# Editing a minibinder against dihydrofolate reductase

The target is dihydrofolate reductase from Actinomycetota.

Target sequence: MNVSADGYVMDAEGNFDWAEPADDVLAFWTERQRNTSLDVYGRNLYEAMRYWESPREGSSKGDLEFADAWQRTQRIVVSTTLESAVRARLVRDPSHVPDADGIVHVGGPTLAAAMIDRIQEFWTVVGPAAVGGGTPFFPAGVRLKLKLVESKRFDSGPVLLRYQRA

Starting binder: MSDDDDDRLADAKAERLFEIFRRNVDRAIERRRREGRFKDNRDVASYVSRWAFFMIEPLIAAAGDDVNLELLRDGIADYRDSLAR

Folding the sequences together gives this model.
Amino acid sequence: MNVSADGYVMDAEGNFDWAEPADDVLAFWTERQRNTSLDVYGRNLYEAMRYWESPREGSSKGDLEFADAWQRTQRIVVSTTLESAVRARLVRDPSHVPDADGIVHVGGPTLAAAMIDRIQEFWTVVGPAAVGGGTPFFPAGVRLKLKLVESKRFDSGPVLLRYQRA
Amino acid sequence: MSDDDDDRLADAKAERLFEIFRRNVDRAIERRRREGRFKDNRDVASYVSRWAFFMIEPLIAAAGDDVNLELLRDGIADYRDSLAR
């Protein structure tokens, strides 16, 4: 996820336009999507990410590359309320999510909290702005020890920080 | 609370999140136009999709439960299309 240098995804006024997405950062997340063996979503993220099911006419090459990668990824939706899922396996409990080889992306804050003991890595792309408050990337009260296992400076200015649990 | 009241709240949350998205992306588009950084309207529309990629998950994290995400998703798509011509 893209974050401010001081750890926020939106500022206190609900602004995020200071975090302009760059082509090299989009290409990075697209490549991670290509290498993702399994997406595991809660209902809300599942519904929103269906934005990528039908790319609009005139979409850029970058948009089409991400949409294709996303559509090819195997997907599980964890929900007690969703009746059915399109092109995804629906399970009713996080314990029914299998272990898988490769990258498994757990998306959505409620689901991530429920599966926290199974999350081994945290990937942030840190932009060159401090915003002084807002919606944090790590929720209040979360305490984790982390080991930096990769960093990358993008030519556009942001920095990837890839952490493992210590 | 009735199912109709729950649906109204979910729609209202989606409308609020869409307004947050549109407000921010409007400002970003205006800034980039002033810098001459768009080739054509398809480039503007693609920029909206780039923002959607980066911001859908944070918006959901901020929103909590019971949001009409279909309404939010479709609103973002319609906004993009309005800019593409």

Nothing here was measured experimentally: all structures and binding effects are computational predictions.

## Candidate 1: W51R

Next to the parent (the best design so far, here the starting binder), W51R is predicted to bind worse. The binder's W51, on helix 2, lies against the target loop at F16, D17, A19, E20 and P21. Arginine only grazes that loop, so its charge probably cannot make up for the broad indole face. The tryptophan stays.

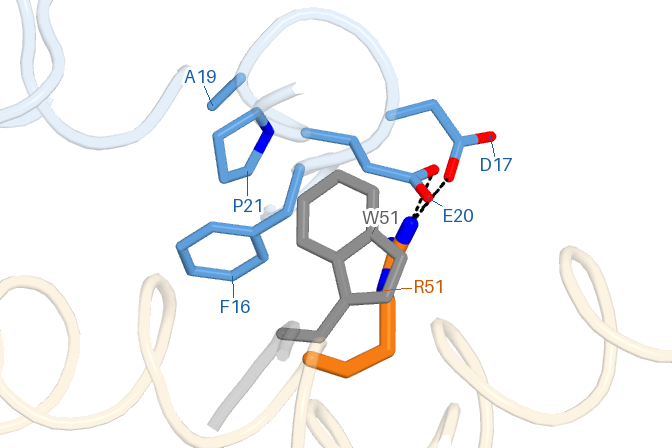
W51R beside target F16, D17, A19, E20 and P21, with the old side chain gray, the new one orange and target residues blue. These views use one predicted model apiece and draw its polar contacts as dashes; the text counts only contacts that most of the models share.

## Candidate 2: R42W/I76A

The computed verdict on R42W/I76A is neutral. On helix 2, tryptophan rests against target E57 and G58, where arginine only brushed G58. On helix 3, alanine gives up most of isoleucine's contact with target Y51. A gain may be offsetting a loss, or neither may matter much. The parent stands.

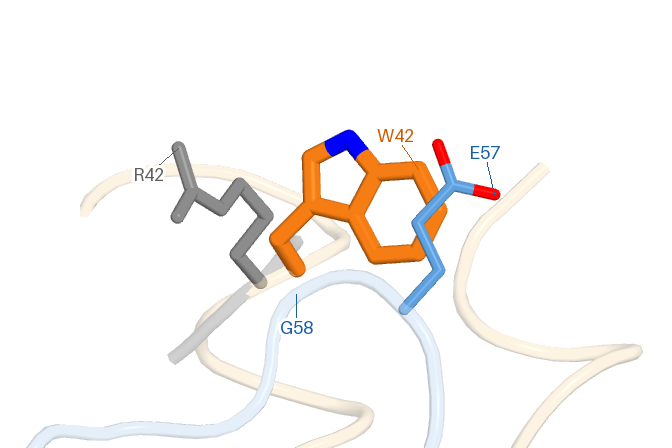
R42W with target E57 and G58.

## Candidate 3: E70A

With E70A, predicted recognition of the target improves. The helix 3 glutamate had no stable contact, and alanine merely skims target E47, so direct contacts explain little. Elsewhere, binder I20, I60 and R73 pick up target G14, P109 and A48 respectively, hinting at a small change in seating. This becomes the parent.

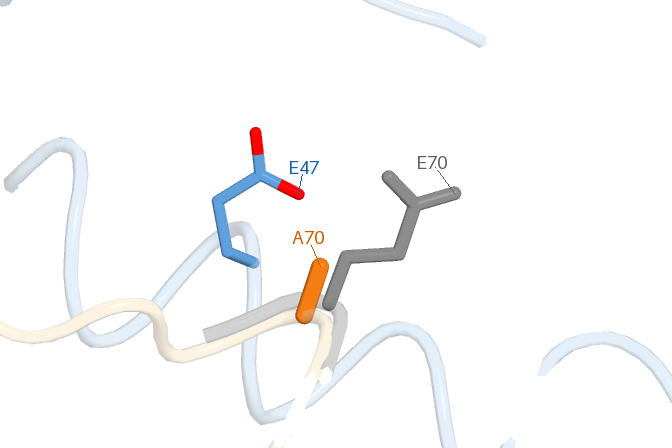
E70A with target E47.

## Candidate 4: S46Y

In the model, S46Y appears to compromise binding. The helix 2 serine hydrogen-bonds to target S60 and D63, whereas tyrosine just leans on S59. Binder I76 and A77 also lose target Y51. The ring is probably too large for this polar site, and the serine is retained.

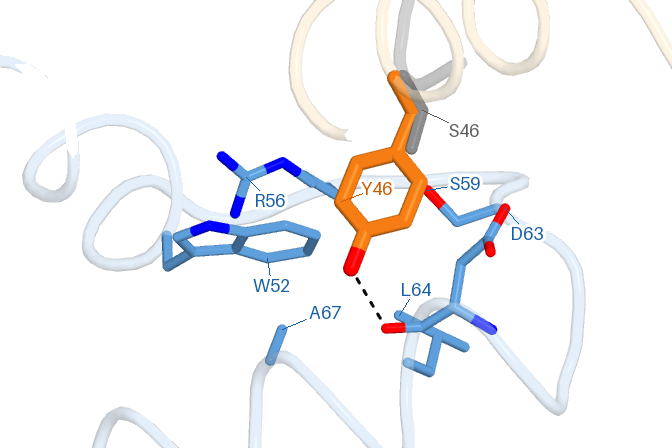
S46Y, with the old binder laid onto the new pose, near target W52, R56, S59 and D63.

## Candidate 5: L69A

L69A is predicted to bind far better than the parent. The helix 3 leucine touched target N44 and A48, and alanine keeps only N44. Meanwhile, the backbone of binder D65 gains a hydrogen bond to target N44, binder I60 reaches A48, and binder I56 reaches Y51. I infer that leucine's particular shape kept its neighbors from settling against the target. The edit is carried forward.

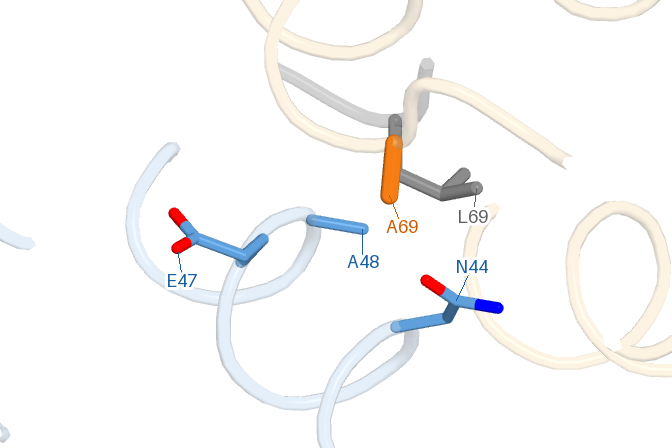
L69A with target N44, E47 and A48.

## Candidate 6: A77E

A77E comes out neutral for predicted binding. Either side chain at this helix 3 position touches target Y51. Binder R80 gains a hydrogen bond to that tyrosine but loses one to the target E57 backbone, which looks like an even trade. Alanine remains.

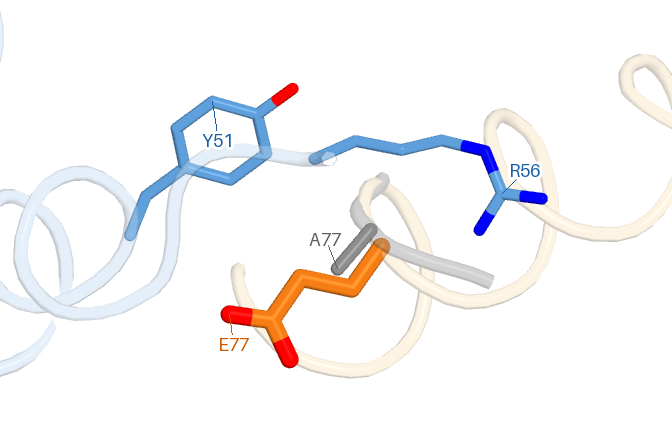
A77E with target Y51 and R56.

## Candidate 7: G64Q

With G64Q, modelled recognition matches the parent's. The glycine, in the loop after helix 2, makes a backbone hydrogen bond to target N44. Glutamine loses it and only grazes target P109 and T110, so that bond seems dispensable. The parent is unchanged.

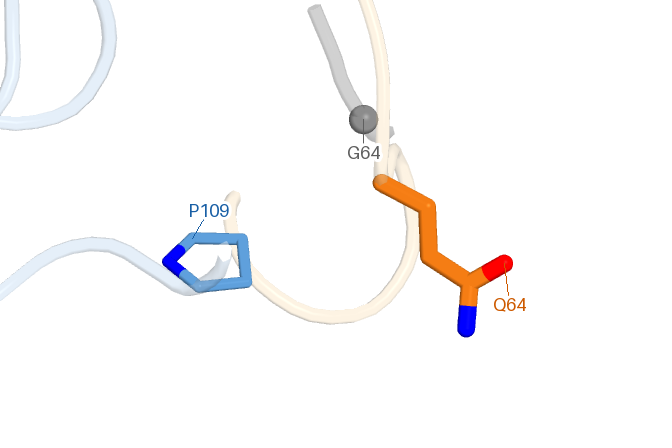
G64Q with target P109.

## Candidate 8: R23Q/E57Y

By calculation, R23Q/E57Y appears neutral. On helix 1, glutamine gives up arginine's hydrogen bonds to the backbone of target E13 and G14. On helix 2, tyrosine keeps glutamate's contacts with target M1 and L45 and extends to G107 and G108. The added packing may balance the lost bonds, but the edits were not tested apart. Neither is kept.

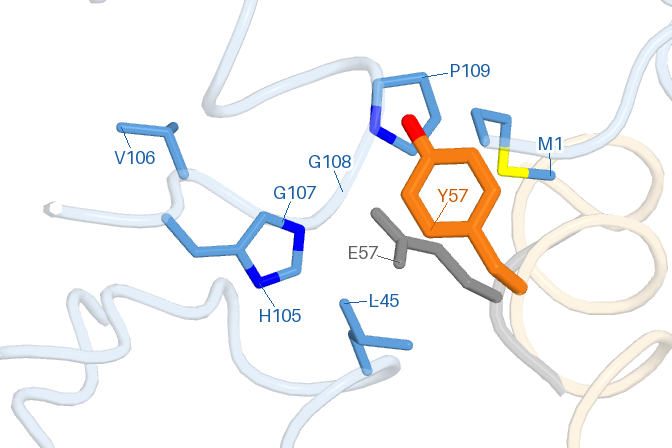
E57Y with target M1, L45 and the stretch from H105 to P109.

## Candidate 9: M55L

M55L is predicted to bind as well as the parent. Leucine takes over the helix 2 methionine's contact with target F16, while nearby binder residues exchange contacts with the same ring. Either hydrophobic side chain seems to serve, and methionine stays.

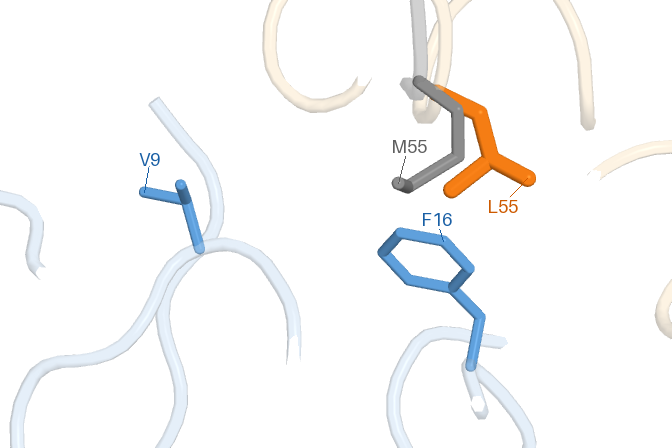
M55L with target V9 and F16.

## Candidate 10: A70E

The computed verdict on A70E is neutral. Restoring the helix 3 glutamate puts a negative charge near target E47, which alanine hardly reached, yet no penalty shows. The earlier benefit of E70A may have depended on leucine at binder position 69, and simple charge repulsion does not account for both results. Alanine is retained.

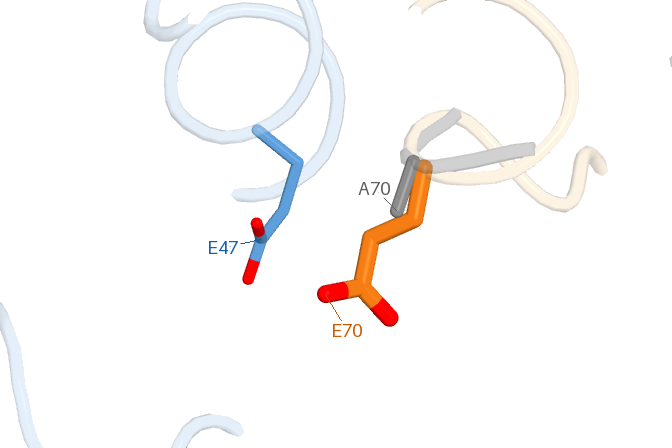
A70E with target E47.

## Candidate 11: S49D/F53M

With S49D/F53M, both on helix 2, predicted recognition improves over the parent. Aspartate keeps serine's hydrogen bond to target Y51, touches W52 and forms a salt bridge with R56, although it sits near the like-charged D63 and binder D81 loses its own bridge to R56. Methionine keeps phenylalanine's contacts with target L26, W52 and F66, but not W29. The new charge pairing or a more pliable fit in the hydrophobic pocket could be responsible; the credit cannot be divided. The pair becomes part of the parent.

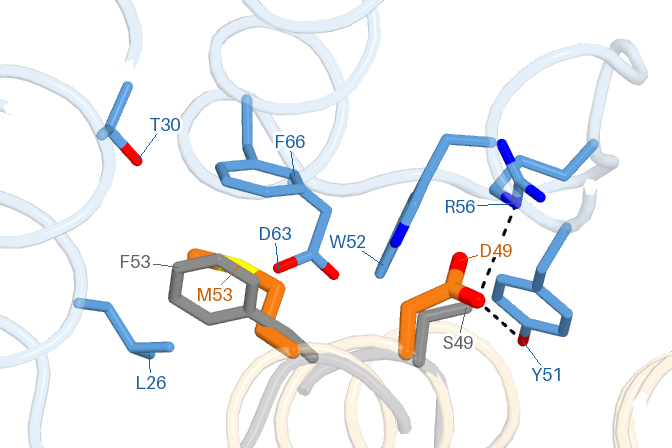
S49D and F53M with target L26, T30, Y51, W52, R56, D63 and F66.

## Candidate 12: K39A

In the model, K39A appears neutral. Neither lysine nor alanine in this loop before helix 2 makes lasting contact with the target, so indifference is unsurprising. The lysine stays.

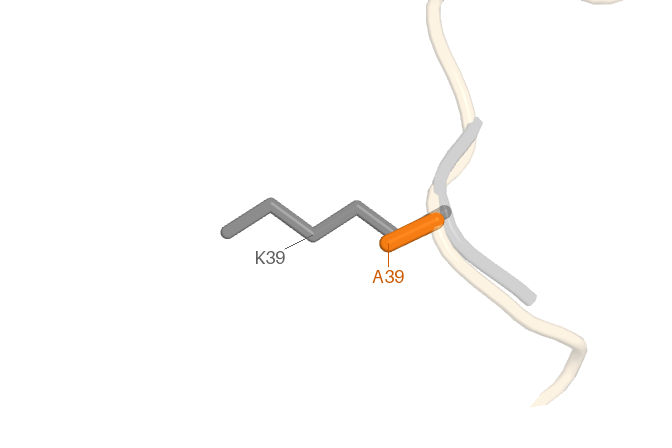
K39A, with no target residue close enough to be drawn.

## Candidate 13: R42L

Next to the parent, R42L is expected to bind equally well. Arginine touches target G58 and leucine adds E57, much as tryptophan did, while binder S46 loses a hydrogen bond to target S60. More hydrophobic contact at this part of helix 2 seems to buy little, and the edit is dropped.

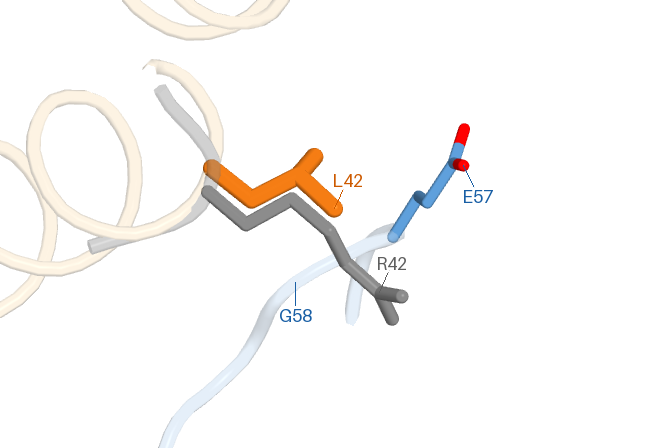
R42L with target E57 and G58.

## Candidate 14: I20L/F54L

I20L/F54L is neutral for predicted binding. On helix 1, L20 keeps target G14 but loses F16. On helix 2, L54 keeps target N2, P21 and L26 but loses V25. Binder M53 now reaches target W29 and T30, perhaps compensating for the smaller neighbor. The parent stands.

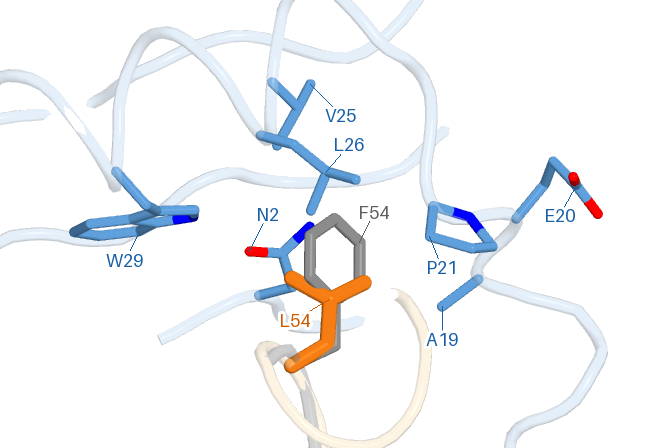
F54L with target N2, P21, V25, L26 and W29.

## Candidate 15: F21Q/A69M

With F21Q/A69M, modelled recognition is poorer than the parent's. On helix 1, glutamine trades phenylalanine's contact with target F16 for a hydrogen bond to the G14 backbone, and binder R23 and N24 lose bonds to that same loop. On helix 3, methionine touches target N44, as alanine did. Losing the aromatic contact is a plausible cause, but methionine cannot be cleared. Both edits are discarded.

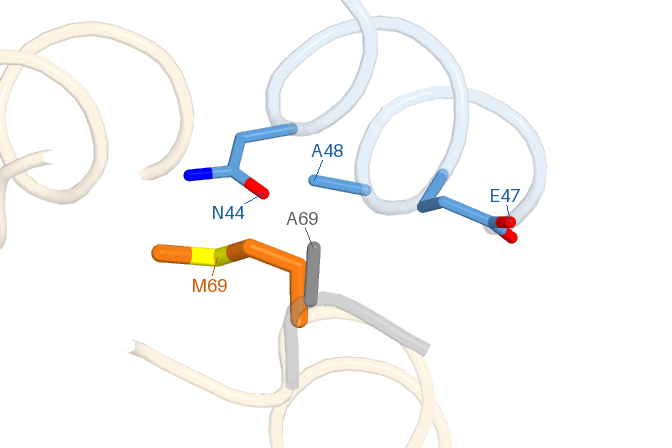
A69M with target N44, E47 and A48.

## Candidate 16: D65P

By calculation, D65P appears neutral. Proline in the loop before helix 3 preserves the backbone hydrogen bond to target N44 but loses aspartate's bond to T110. That bond may be worth little, or a stiffer loop may offset its loss. Aspartate remains.

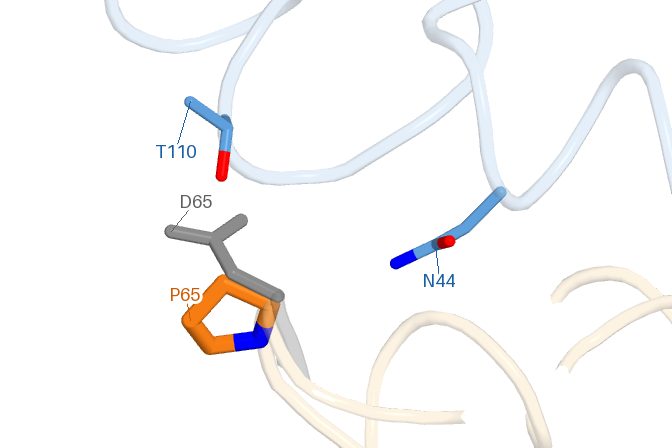
D65P with target N44 and T110.

## Candidate 17: A69I

A69I is predicted to bind about as well as the parent. Isoleucine extends this helix 3 contact from target N44 to E47 and A48, while binder D65 loses its hydrogen bonds to target N44 and T110. Packing may be replacing polar contact. Since isoleucine is as large as leucine, size alone cannot explain the benefit of L69A. Alanine stays.

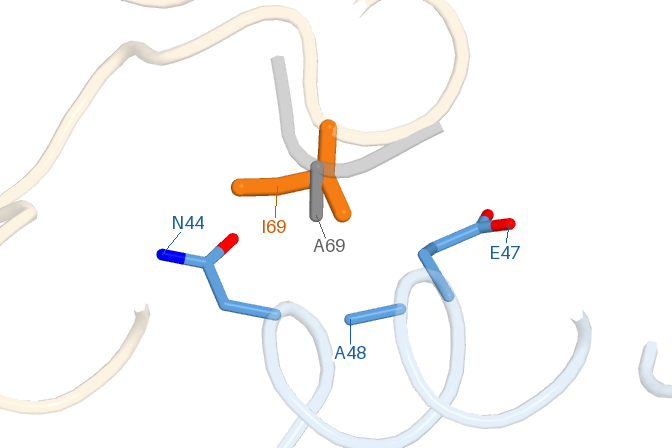
A69I with target N44, E47 and A48.

## What this target wants from a binder

The best design is candidate 11, which carries S49D/F53M/L69A/E70A. It is predicted to bind far better than the start, and its interface is modelled with confidence.

Final binder: MSDDDDDRLADAKAERLFEIFRRNVDRAIERRRREGRFKDNRDVASYVDRWAMFMIEPLIAAAGDDVNAALLRDGIADYRDSLAR

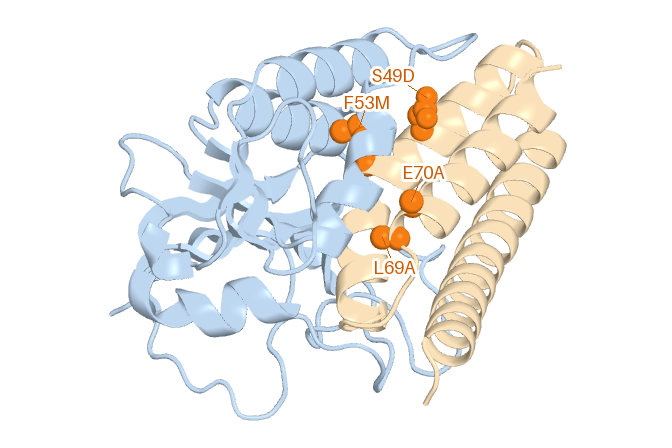
The final complex, with the target pale blue, the binder pale orange and the side chains that differ from the start as orange spheres.

The predictions favor a largely hydrophobic helix 2 as the core. Binder W51 covers the target loop from F16 to P21, M53 meets target L26, W52 and F66, and I56 and I60 meet the region around target A48. Binder positions 54 and 55 add hydrophobic contact, and leucine appears tolerated at each, though at 54 it was tested only alongside I20L.

Around that core, they favor a small hydrogen-bonding residue at binder position 46, facing target S60 and D63, and aspartate at 49, facing target Y51 and R56, in combination with M53. On helix 1, binder F21 touches target F16, while N24, R27, R31 and R32 supply hydrogen bonds and salt bridges along the acidic loop, a group that was never edited directly.

On helix 3, alanine at 69 gives the largest predicted gain, and isoleucine does about as well. Alanine at 70 helps while L69 is present but seems optional afterward. Binder positions 39, 42, 64, 65 and 77 tolerate the replacements tried. The predictions argue against arginine at 51, tyrosine at 46, leucine at 69 and the F21Q/A69M combination.